The target is a bacterial protein containing a regulator of ribonuclease activity B domain. Its binding site spans helices, strands rich in acidic and aromatic side chains, and loops that include the C-terminal tail.

Target sequence: MAYIPNDATGDALRRFIKNGSNLSELMEIDFFVAVPSKQKGNQVALEARALGFNASVEFDVENSDWTCYCTKTLIPEYLEVVKIEKQLSYIAKPHGGYTDGFGSFGNADTNERGKV

Starting nanobody (VHH) sequence: QVQLVESGGGLVQAGGSLRLSCAASGFTFRRYIVNWFRRAPGKEREFVAAIYGMNGDLFYTDSVQGRFTISRDHAKNTVSLQMNSLRPEDTAVYYCAARSFNASKDYEYWGQGTRVTVSA

Folding the sequences together gives this model.
């Protein structure tokens, strides 16, 4: 088992393991980018798509804030996830945005996904 | 302030149906995994069903697959559990819970529960 640092990204990856995911296999992950407007979110989404993400912009009523959801399938090794977070942070900053975590249903087989 | 409120429980005969509802205030379900759990008398809480944020993906425990349907109403900010073909072993207190889909954040909220009793 690869060492996972004791930080927020590492904690998130450990949660995927606890929920039955295998971090050595491909996993679809949504990366969250908070943005100050729909227009700025659309600009982030365009740049994220150029880097190979699926991207969409949604309003989050709870936070009264916009989020650009950047989705990619990857083997979620710690350094790869950190690299992606840095890429998205670089994209977001000129538009007043910032990275806001990531989530996944995991990569267990079809019968195991309902147990996440 | 975040609050979850379940409703729709009651007494029903085996083979019957009930529809449970979970209403959220203080947040929207979009960025949360919403689960139904149940606790039967003398047993531990068990997972029943989940519906999940952006894409609305659905998950069920094996024992309710094909009988229960979880759904979400964005306009009402509610999640519902339609329970068909009820069996006495479905008797339990049913809980709505919301956990952040964002694995970088450890938020978890629970409702108070609604009682479902299925008589033979």
């Amino acid at each position: 088992m690869a060492y996972i640092p004791n930080d927020a990204t590492g904690d998130a990856l450990r949660r995927f393991i606890k929920n039955g995911s295998n971090l050595s296999e491909l996993m679809e992950i949504d990366f969250f980018v908070a943005v100050p407007s729909k227009q700025k979110g659309n600009q982030v989404a365009l740049e994220a798509r150029a880097l190979g993400f699926n991207a969409s912009v949604e309003f989050d009523v709870e936070n009264s804030d916009w989020t650009c959801y950047c989705t990619k399938t990857l083997i979620p090794e710690y350094l790869e996830v950190v690299k992606i977070e840095k890429q998205l942070s670089y994209i977001a900053k000129p538009h007043g945005g910032y990275t806001d975590g990531f989530g996944s249903f995991g990569n267990a087989d079809t019968n195991e996904r309902g147990k996440v | 302030q975040v609050q979850l409120v379940e409703s729709g429980g009651g007494l029903v005969q085996a083979g019957g149906s009930l529809r449970l509802s979970c209403a959220a205030s203080g947040f929207t379900f979009r960025r949360y995994i919403v689960n139904w759990f149940r606790r039967a008398p003398g047993k531990e809480r068990e997972f029943v069903a989940a519906i999940y944020g952006m894409n609305g993906d659905l998950f069920y425990t094996d024992s309710v697959q094909g009988r229960f349907t979880i759904s979400r109403d964005h306009a009402k900010n509610t999640v519902s559990l339609q329970m068909n073909s009820l069996r006495p072993e479905d008797t339990a207190v049913y809980y709505c819970a919301a956990r952040s889909f964002n694995a970088s954040k450890d938020y978890e909220y629970w409702g108070q529960g609604t009682r479902v009793t299925v008589s033979a």

All structures and outcomes here come from computation, not measurement. Residues are numbered sequentially along each chain, not by an antibody scheme. Each step makes substitutions in the best design so far and is compared with it.

Problem: What does N102S+S104G do in the binder's CDR3?

Solution: Predicted binding is weaker, so the starting design stays. Binder Asn102 originally rests against target Phe32 and hydrogen bonds to the backbone of Asp100 and Phe102, while binder Ser104 only grazes the site. The variant cannot be placed reliably, so the loss of those bonds is only a possible explanation.

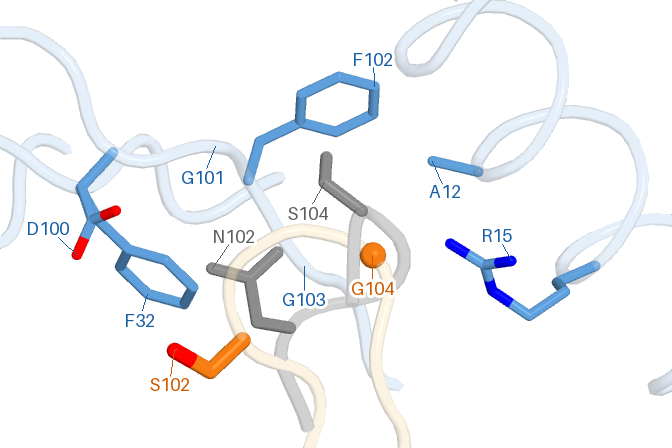
N102S+S104G near target Phe32, Asp100 and Phe102, with old side chains gray, new ones orange and target residues blue. Each close-up shows one of several predicted models, with close polar atoms joined by dashes; some don't hold up in repeat predictions, and the text doesn't count them.

Problem: How does M54F+S104F fare, with new rings in CDR2 and CDR3?

Solution: It brings a large predicted gain, and both substitutions are kept. Binder Met54 has no stable contact, whereas Phe54 lies against target Glu58 and Tyr69. Binder Phe104 turns serine's glancing touch into packing on target Ala8, Ala12, Gly101 and Phe102. Both rings plausibly cover underused surface, but the binder also shifts, and neither can take sole credit.

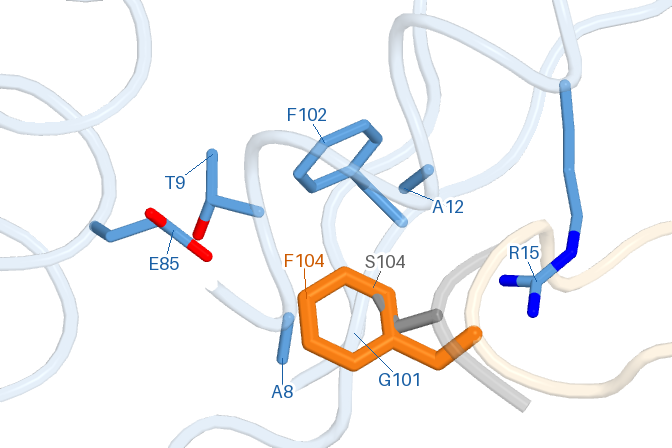
S104F beside target Ala8, Ala12, Gly101 and Phe102.

Problem: What follows from I33N+D106E?

Solution: Predicted binding is much weaker, and the pair is dropped. In CDR1, binder Ile33 packs against target Phe105, while Asn33 merely brushes target Ser104. In CDR3, Glu106 keeps the salt bridge that Asp106 makes with target Arg15. The lost hydrophobic contact therefore seems the likelier cause.

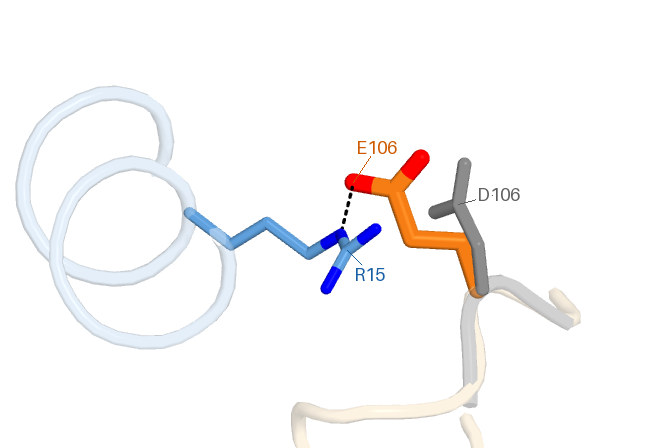
D106E beside target Arg15.

Problem: What happens when D57K+K105S changes the charges in CDR2 and CDR3?

Solution: Predicted binding is stronger, and both substitutions carry forward. Binder Asp57 touches target Phe105 but sits near the like charge of Glu28. Lys57 instead forms salt bridges with target Glu28 and Asp30. Binder position 105 makes little contact before or after, so turning repulsion into attraction probably explains the gain.

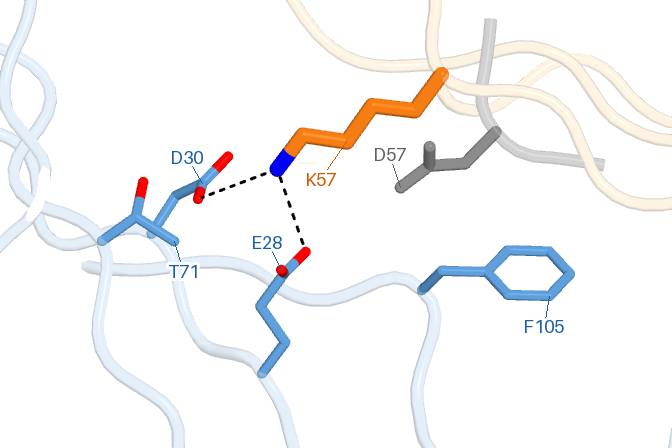
D57K near target Glu28, Asp30 and Phe105.

Problem: How does the interface respond to I33V+F101R?

Solution: The pair is computed to be strongly unfavorable and is set aside. Binder Phe101, in CDR3, lies across target Asp30, Phe32, Gly103 and Ser104, and binder Ile33 meets target Phe105. The variant has no dependable modelled arrangement. Arginine may be a poor substitute for the ring, and valine may have too little reach.

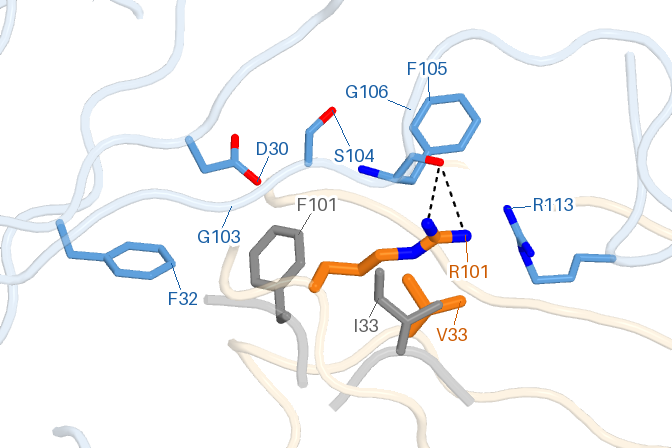
I33V+F101R near target Asp30, Phe32, Ser104 and Phe105.

Problem: What do the two prolines of R31P+F101P do?

Solution: They cause a large predicted loss and are not kept. In CDR1, binder Arg31 gives up its salt bridge to target Asp60, leaving Pro31 just skimming target Tyr69. Binder Pro101 still meets target Phe32 and adds a backbone hydrogen bond with Ser104, but lacks phenylalanine's broad packing. Proline may also constrain both loops.

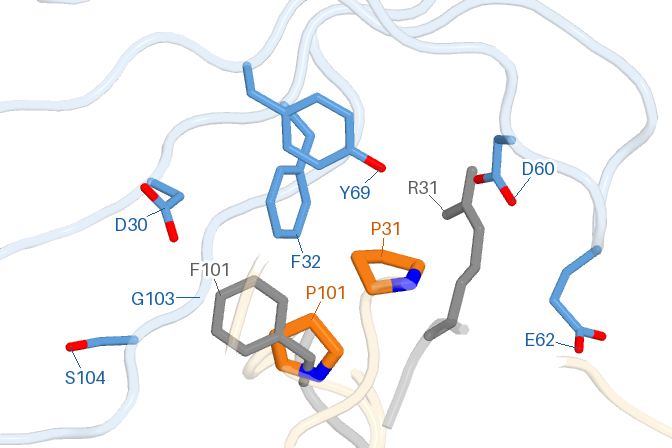
R31P+F101P near target Phe32, Asp60, Tyr69 and Ser104.

Problem: Where does R99E+F101A, both in CDR3, leave the design?

Solution: Predicted binding is weaker, so the best design so far stands. Binder Arg99 touches target Asn19 and lies near the like charge of Arg113, with which Glu99 forms a salt bridge. Binder Ala101, however, hardly reaches the surface that phenylalanine covers. The lost packing may outweigh the new charge pair.

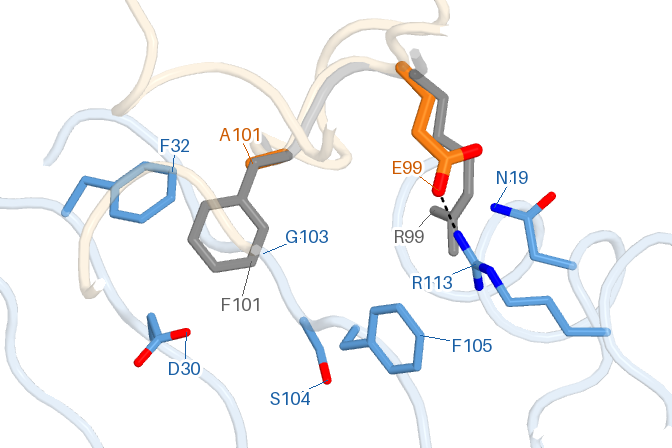
R99E+F101A near target Asn19, Phe32 and Arg113.

Problem: What is the effect of F54H+A103L?

Solution: The predicted loss is large, and neither substitution stays. Binder Ala103, in CDR3, nestles against target Ala12 and Phe16 while its backbone bonds to Arg15 and Phe102. Leucine may be too bulky there, and histidine may weaken binder Phe54's packing on target Glu58 and Tyr69. Without a trustworthy placement of the variant, both ideas remain tentative.

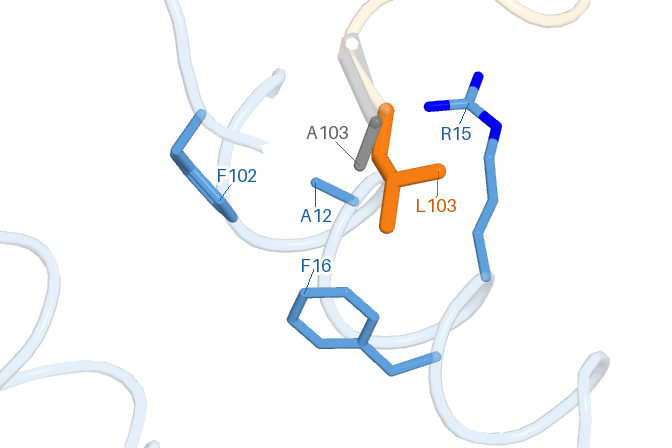
A103L among target Ala12, Arg15, Phe16 and Phe102.

Problem: How does R99E+F104H compare?

Solution: Predicted binding is much weaker, and the pair is discarded. Binder Glu99 again trades contact with target Asn19 for a bridge to Arg113. Binder His104 retains packing on target Ala8 and Phe102, but loses Phe104's contacts with Thr9, Ala12 and Gly101 and its backbone bond to Arg15. A smaller, more polar ring seems less suited to this largely nonpolar patch.

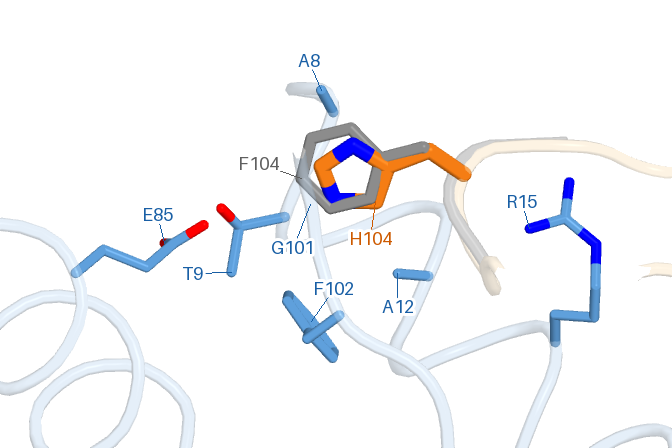
F104H near target Ala8, Thr9, Ala12 and Phe102.

Problem: What comes of replacing two arginines through R31K+R99L?

Solution: This is computed to be strongly unfavorable, so both arginines remain for the next step. Binder Lys31 bridges to target Asp100 instead of Asp60, and binder Leu99 loses the Asn19 contact without finding another. The binder shifts, and its framework Phe47 leaves target Phe105 and Thr110. Either substitution could drive that movement.

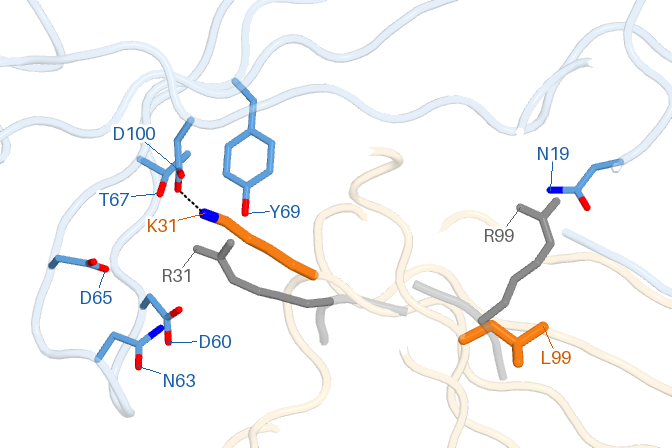
R31K+R99L near target Asn19, Asp60, Thr67 and Asp100.

Problem: What about R31K+N35M, both in CDR1?

Solution: Predicted binding is much stronger, making this the best design so far. Binder Lys31 keeps arginine's salt bridge to target Asp60 and adds Asp65, while binder Arg30 gains bridges to Asp60 and Glu62. Better pairing with this acidic stretch may explain the gain, although binder Lys57 loses target Asp30. Binder Asn35 only grazes target Phe105 and Met35 has no persistent partner, so contacts do not explain any contribution from methionine.

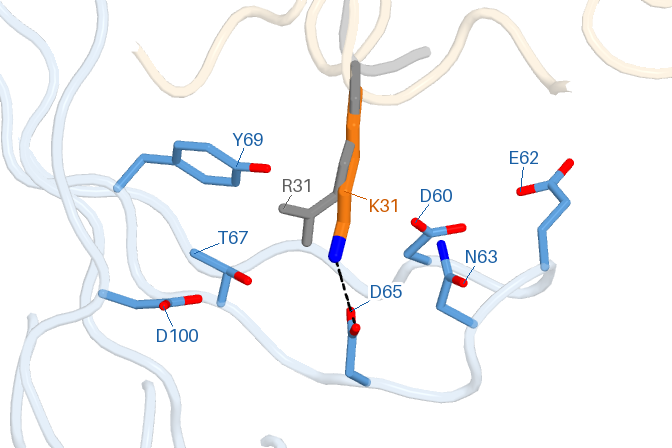
R31K near target Asp60, Glu62 and Asp65.

Problem: How does CDR3 take R99E+A103G?

Solution: The result is a large predicted loss, and the pair is dropped. Binder Gly103 preserves alanine's backbone hydrogen bonds but has no methyl group to press against target Ala12 and Phe16. Binder Glu99 swaps target Asn19 for Arg113, and CDR1 loses its bridges to Glu62 and Asp65. The methyl may matter, though this step does not isolate it.

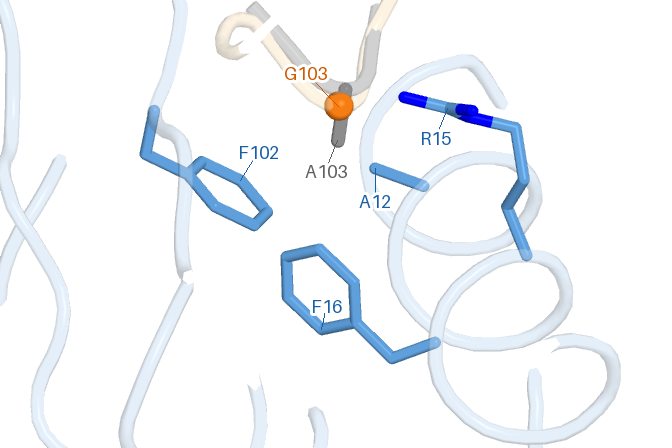
A103G beside target Ala12, Arg15, Phe16 and Phe102.

Problem: What does M35N+F104D change?

Solution: Predicted binding becomes much weaker, and neither substitution is retained. No reliable bound arrangement emerges. Binder Asn35 is compatible with earlier designs, so suspicion falls on Asp104, which puts a short, charged side chain where a ring packs against target Ala8, Ala12 and Phe102.

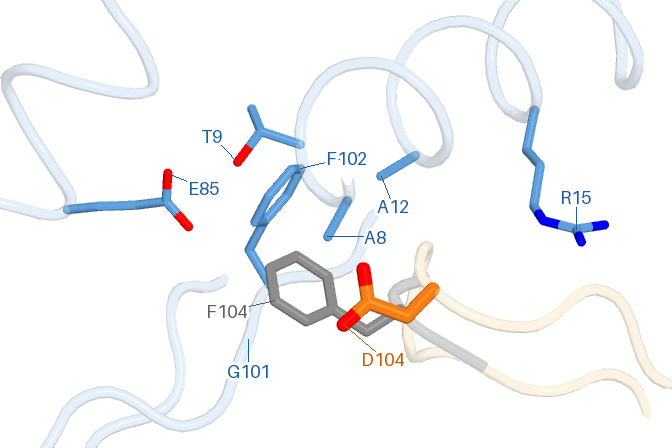
F104D near target Ala8, Ala12, Glu85 and Phe102.

Problem: How does F54R+R99L turn out?

Solution: It is computed to be highly unfavorable and is left behind. Like phenylalanine, binder Arg54 contacts target Tyr69, and it adds a salt bridge to Asp30. Meanwhile binder Leu99 loses target Asn19, and binder Arg30 loses its bridge to Glu62. The added charge pair apparently cannot compensate.

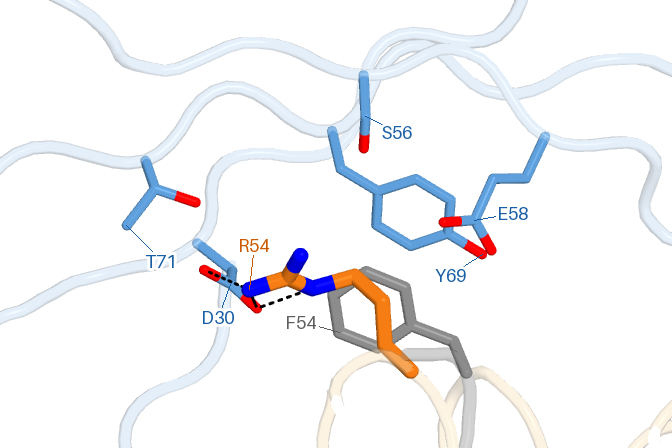
F54R near target Asp30, Glu58 and Tyr69.

Problem: What results from the smaller side chains of F59L+R99G?

Solution: A large predicted loss follows, so the design stays as it is. In CDR2, binder Leu59 keeps phenylalanine's contact with target Phe105 and adds Thr110, but binder Gly99 no longer reaches Asn19. The binder shifts and its Arg30 changes acidic partners. Glycine may loosen CDR3, though the two effects cannot be separated.

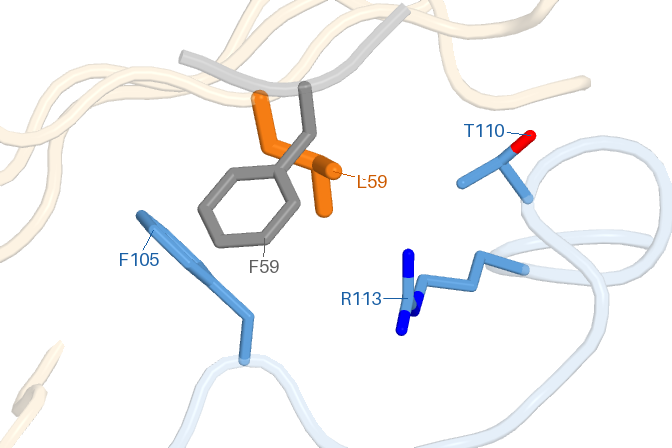
F59L near target Phe105, Thr110 and Arg113.

Problem: What does F101A+N102S do to the middle of CDR3?

Solution: Predicted binding is far weaker, and the pair is not kept. Binder Ala101 makes only faint contact where phenylalanine covers target Asp30, Phe32, Gly103 and Ser104. Binder Ser102 still touches target Phe32 but lacks asparagine's hydrogen bond to the Asp100 backbone. Both side chains appear too short.

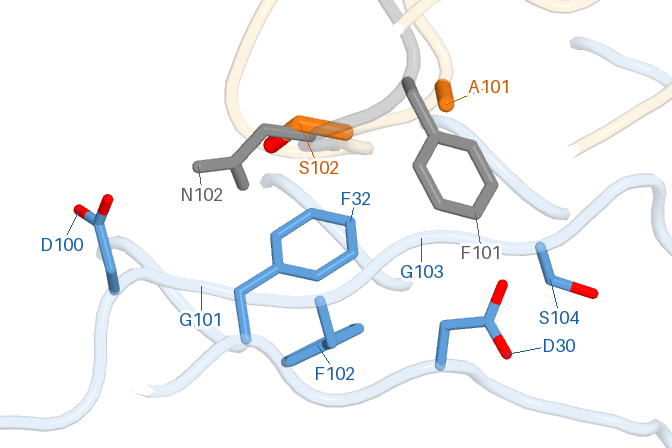
F101A+N102S near target Asp30, Phe32, Asp100 and Gly103.

Problem: How do the two amides of T28N+F104Q fare?

Solution: They bring a large predicted loss and are set aside. In CDR1, binder Asn28 contacts target Glu62 as threonine does. Binder Gln104 keeps target Ala8, Gly101 and the backbone bond to Arg15, but loses Thr9, Ala12 and Phe102. The missing ring is the likelier cause, although binder Arg30 also loses its bridges to target Asp60 and Glu62.

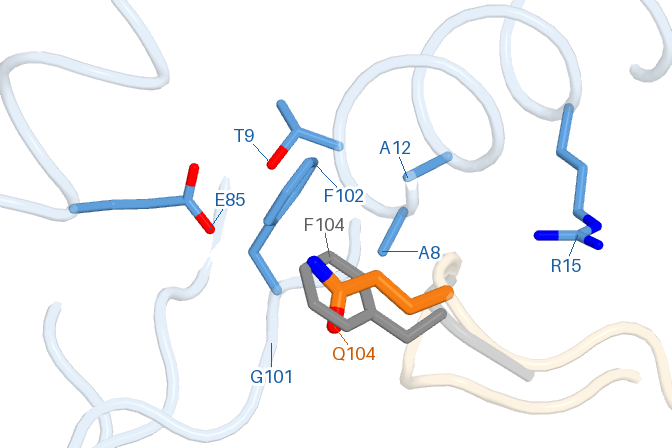
F104Q near target Ala8, Thr9, Ala12 and Phe102.

The best design overall carries R31K+N35M+M54F+D57K+S104F+K105S. Its interface is modelled with confidence, and its predicted binding is much stronger than that of the starting design.

Final sequence: QVQLVESGGGLVQAGGSLRLSCAASGFTFRKYIVMWFRRAPGKEREFVAAIYGFNGKLFYTDSVQGRFTISRDHAKNTVSLQMNSLRPEDTAVYYCAARSFNAFSDYEYWGQGTRVTVSA

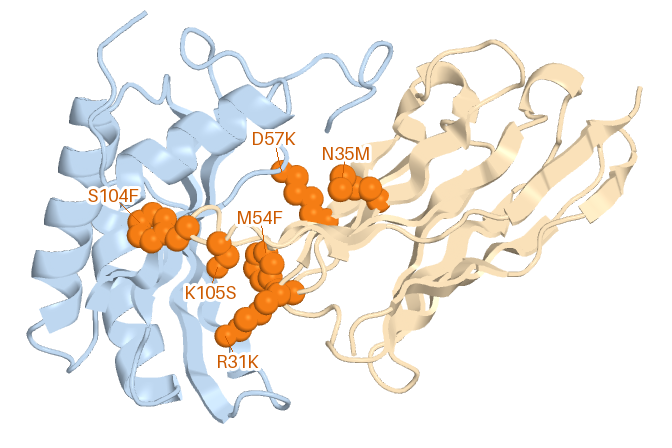
The whole final complex, with the target pale blue, the binder pale orange and side chains that differ from the start as orange spheres.

Against this target, the predictions favor a CDR3 that fits closely against helix and strand. That means binder Phe101 over target Phe32 and Gly103, binder Asn102 bonding to the target backbone, a small Ala103 against target Ala12 and Phe16, and a large nonpolar ring at binder position 104. Every variant replacing binder Arg99 fares worse, though always with a second substitution present.

Around that core, the predictions favor positive side chains at binder positions 30 and 31 facing target Asp60, Glu62 and Asp65, and at position 57 facing target Glu28. They also favor a ring at binder position 54 on target Tyr69, and hydrophobic cover for target Phe105 from binder Ile33, Phe47, Tyr52 and Phe59. They argue against small or polar replacements for the CDR3 rings, resizing binder Ala103, placing an acid beside target Glu28, and giving up packing in exchange for an extra salt bridge.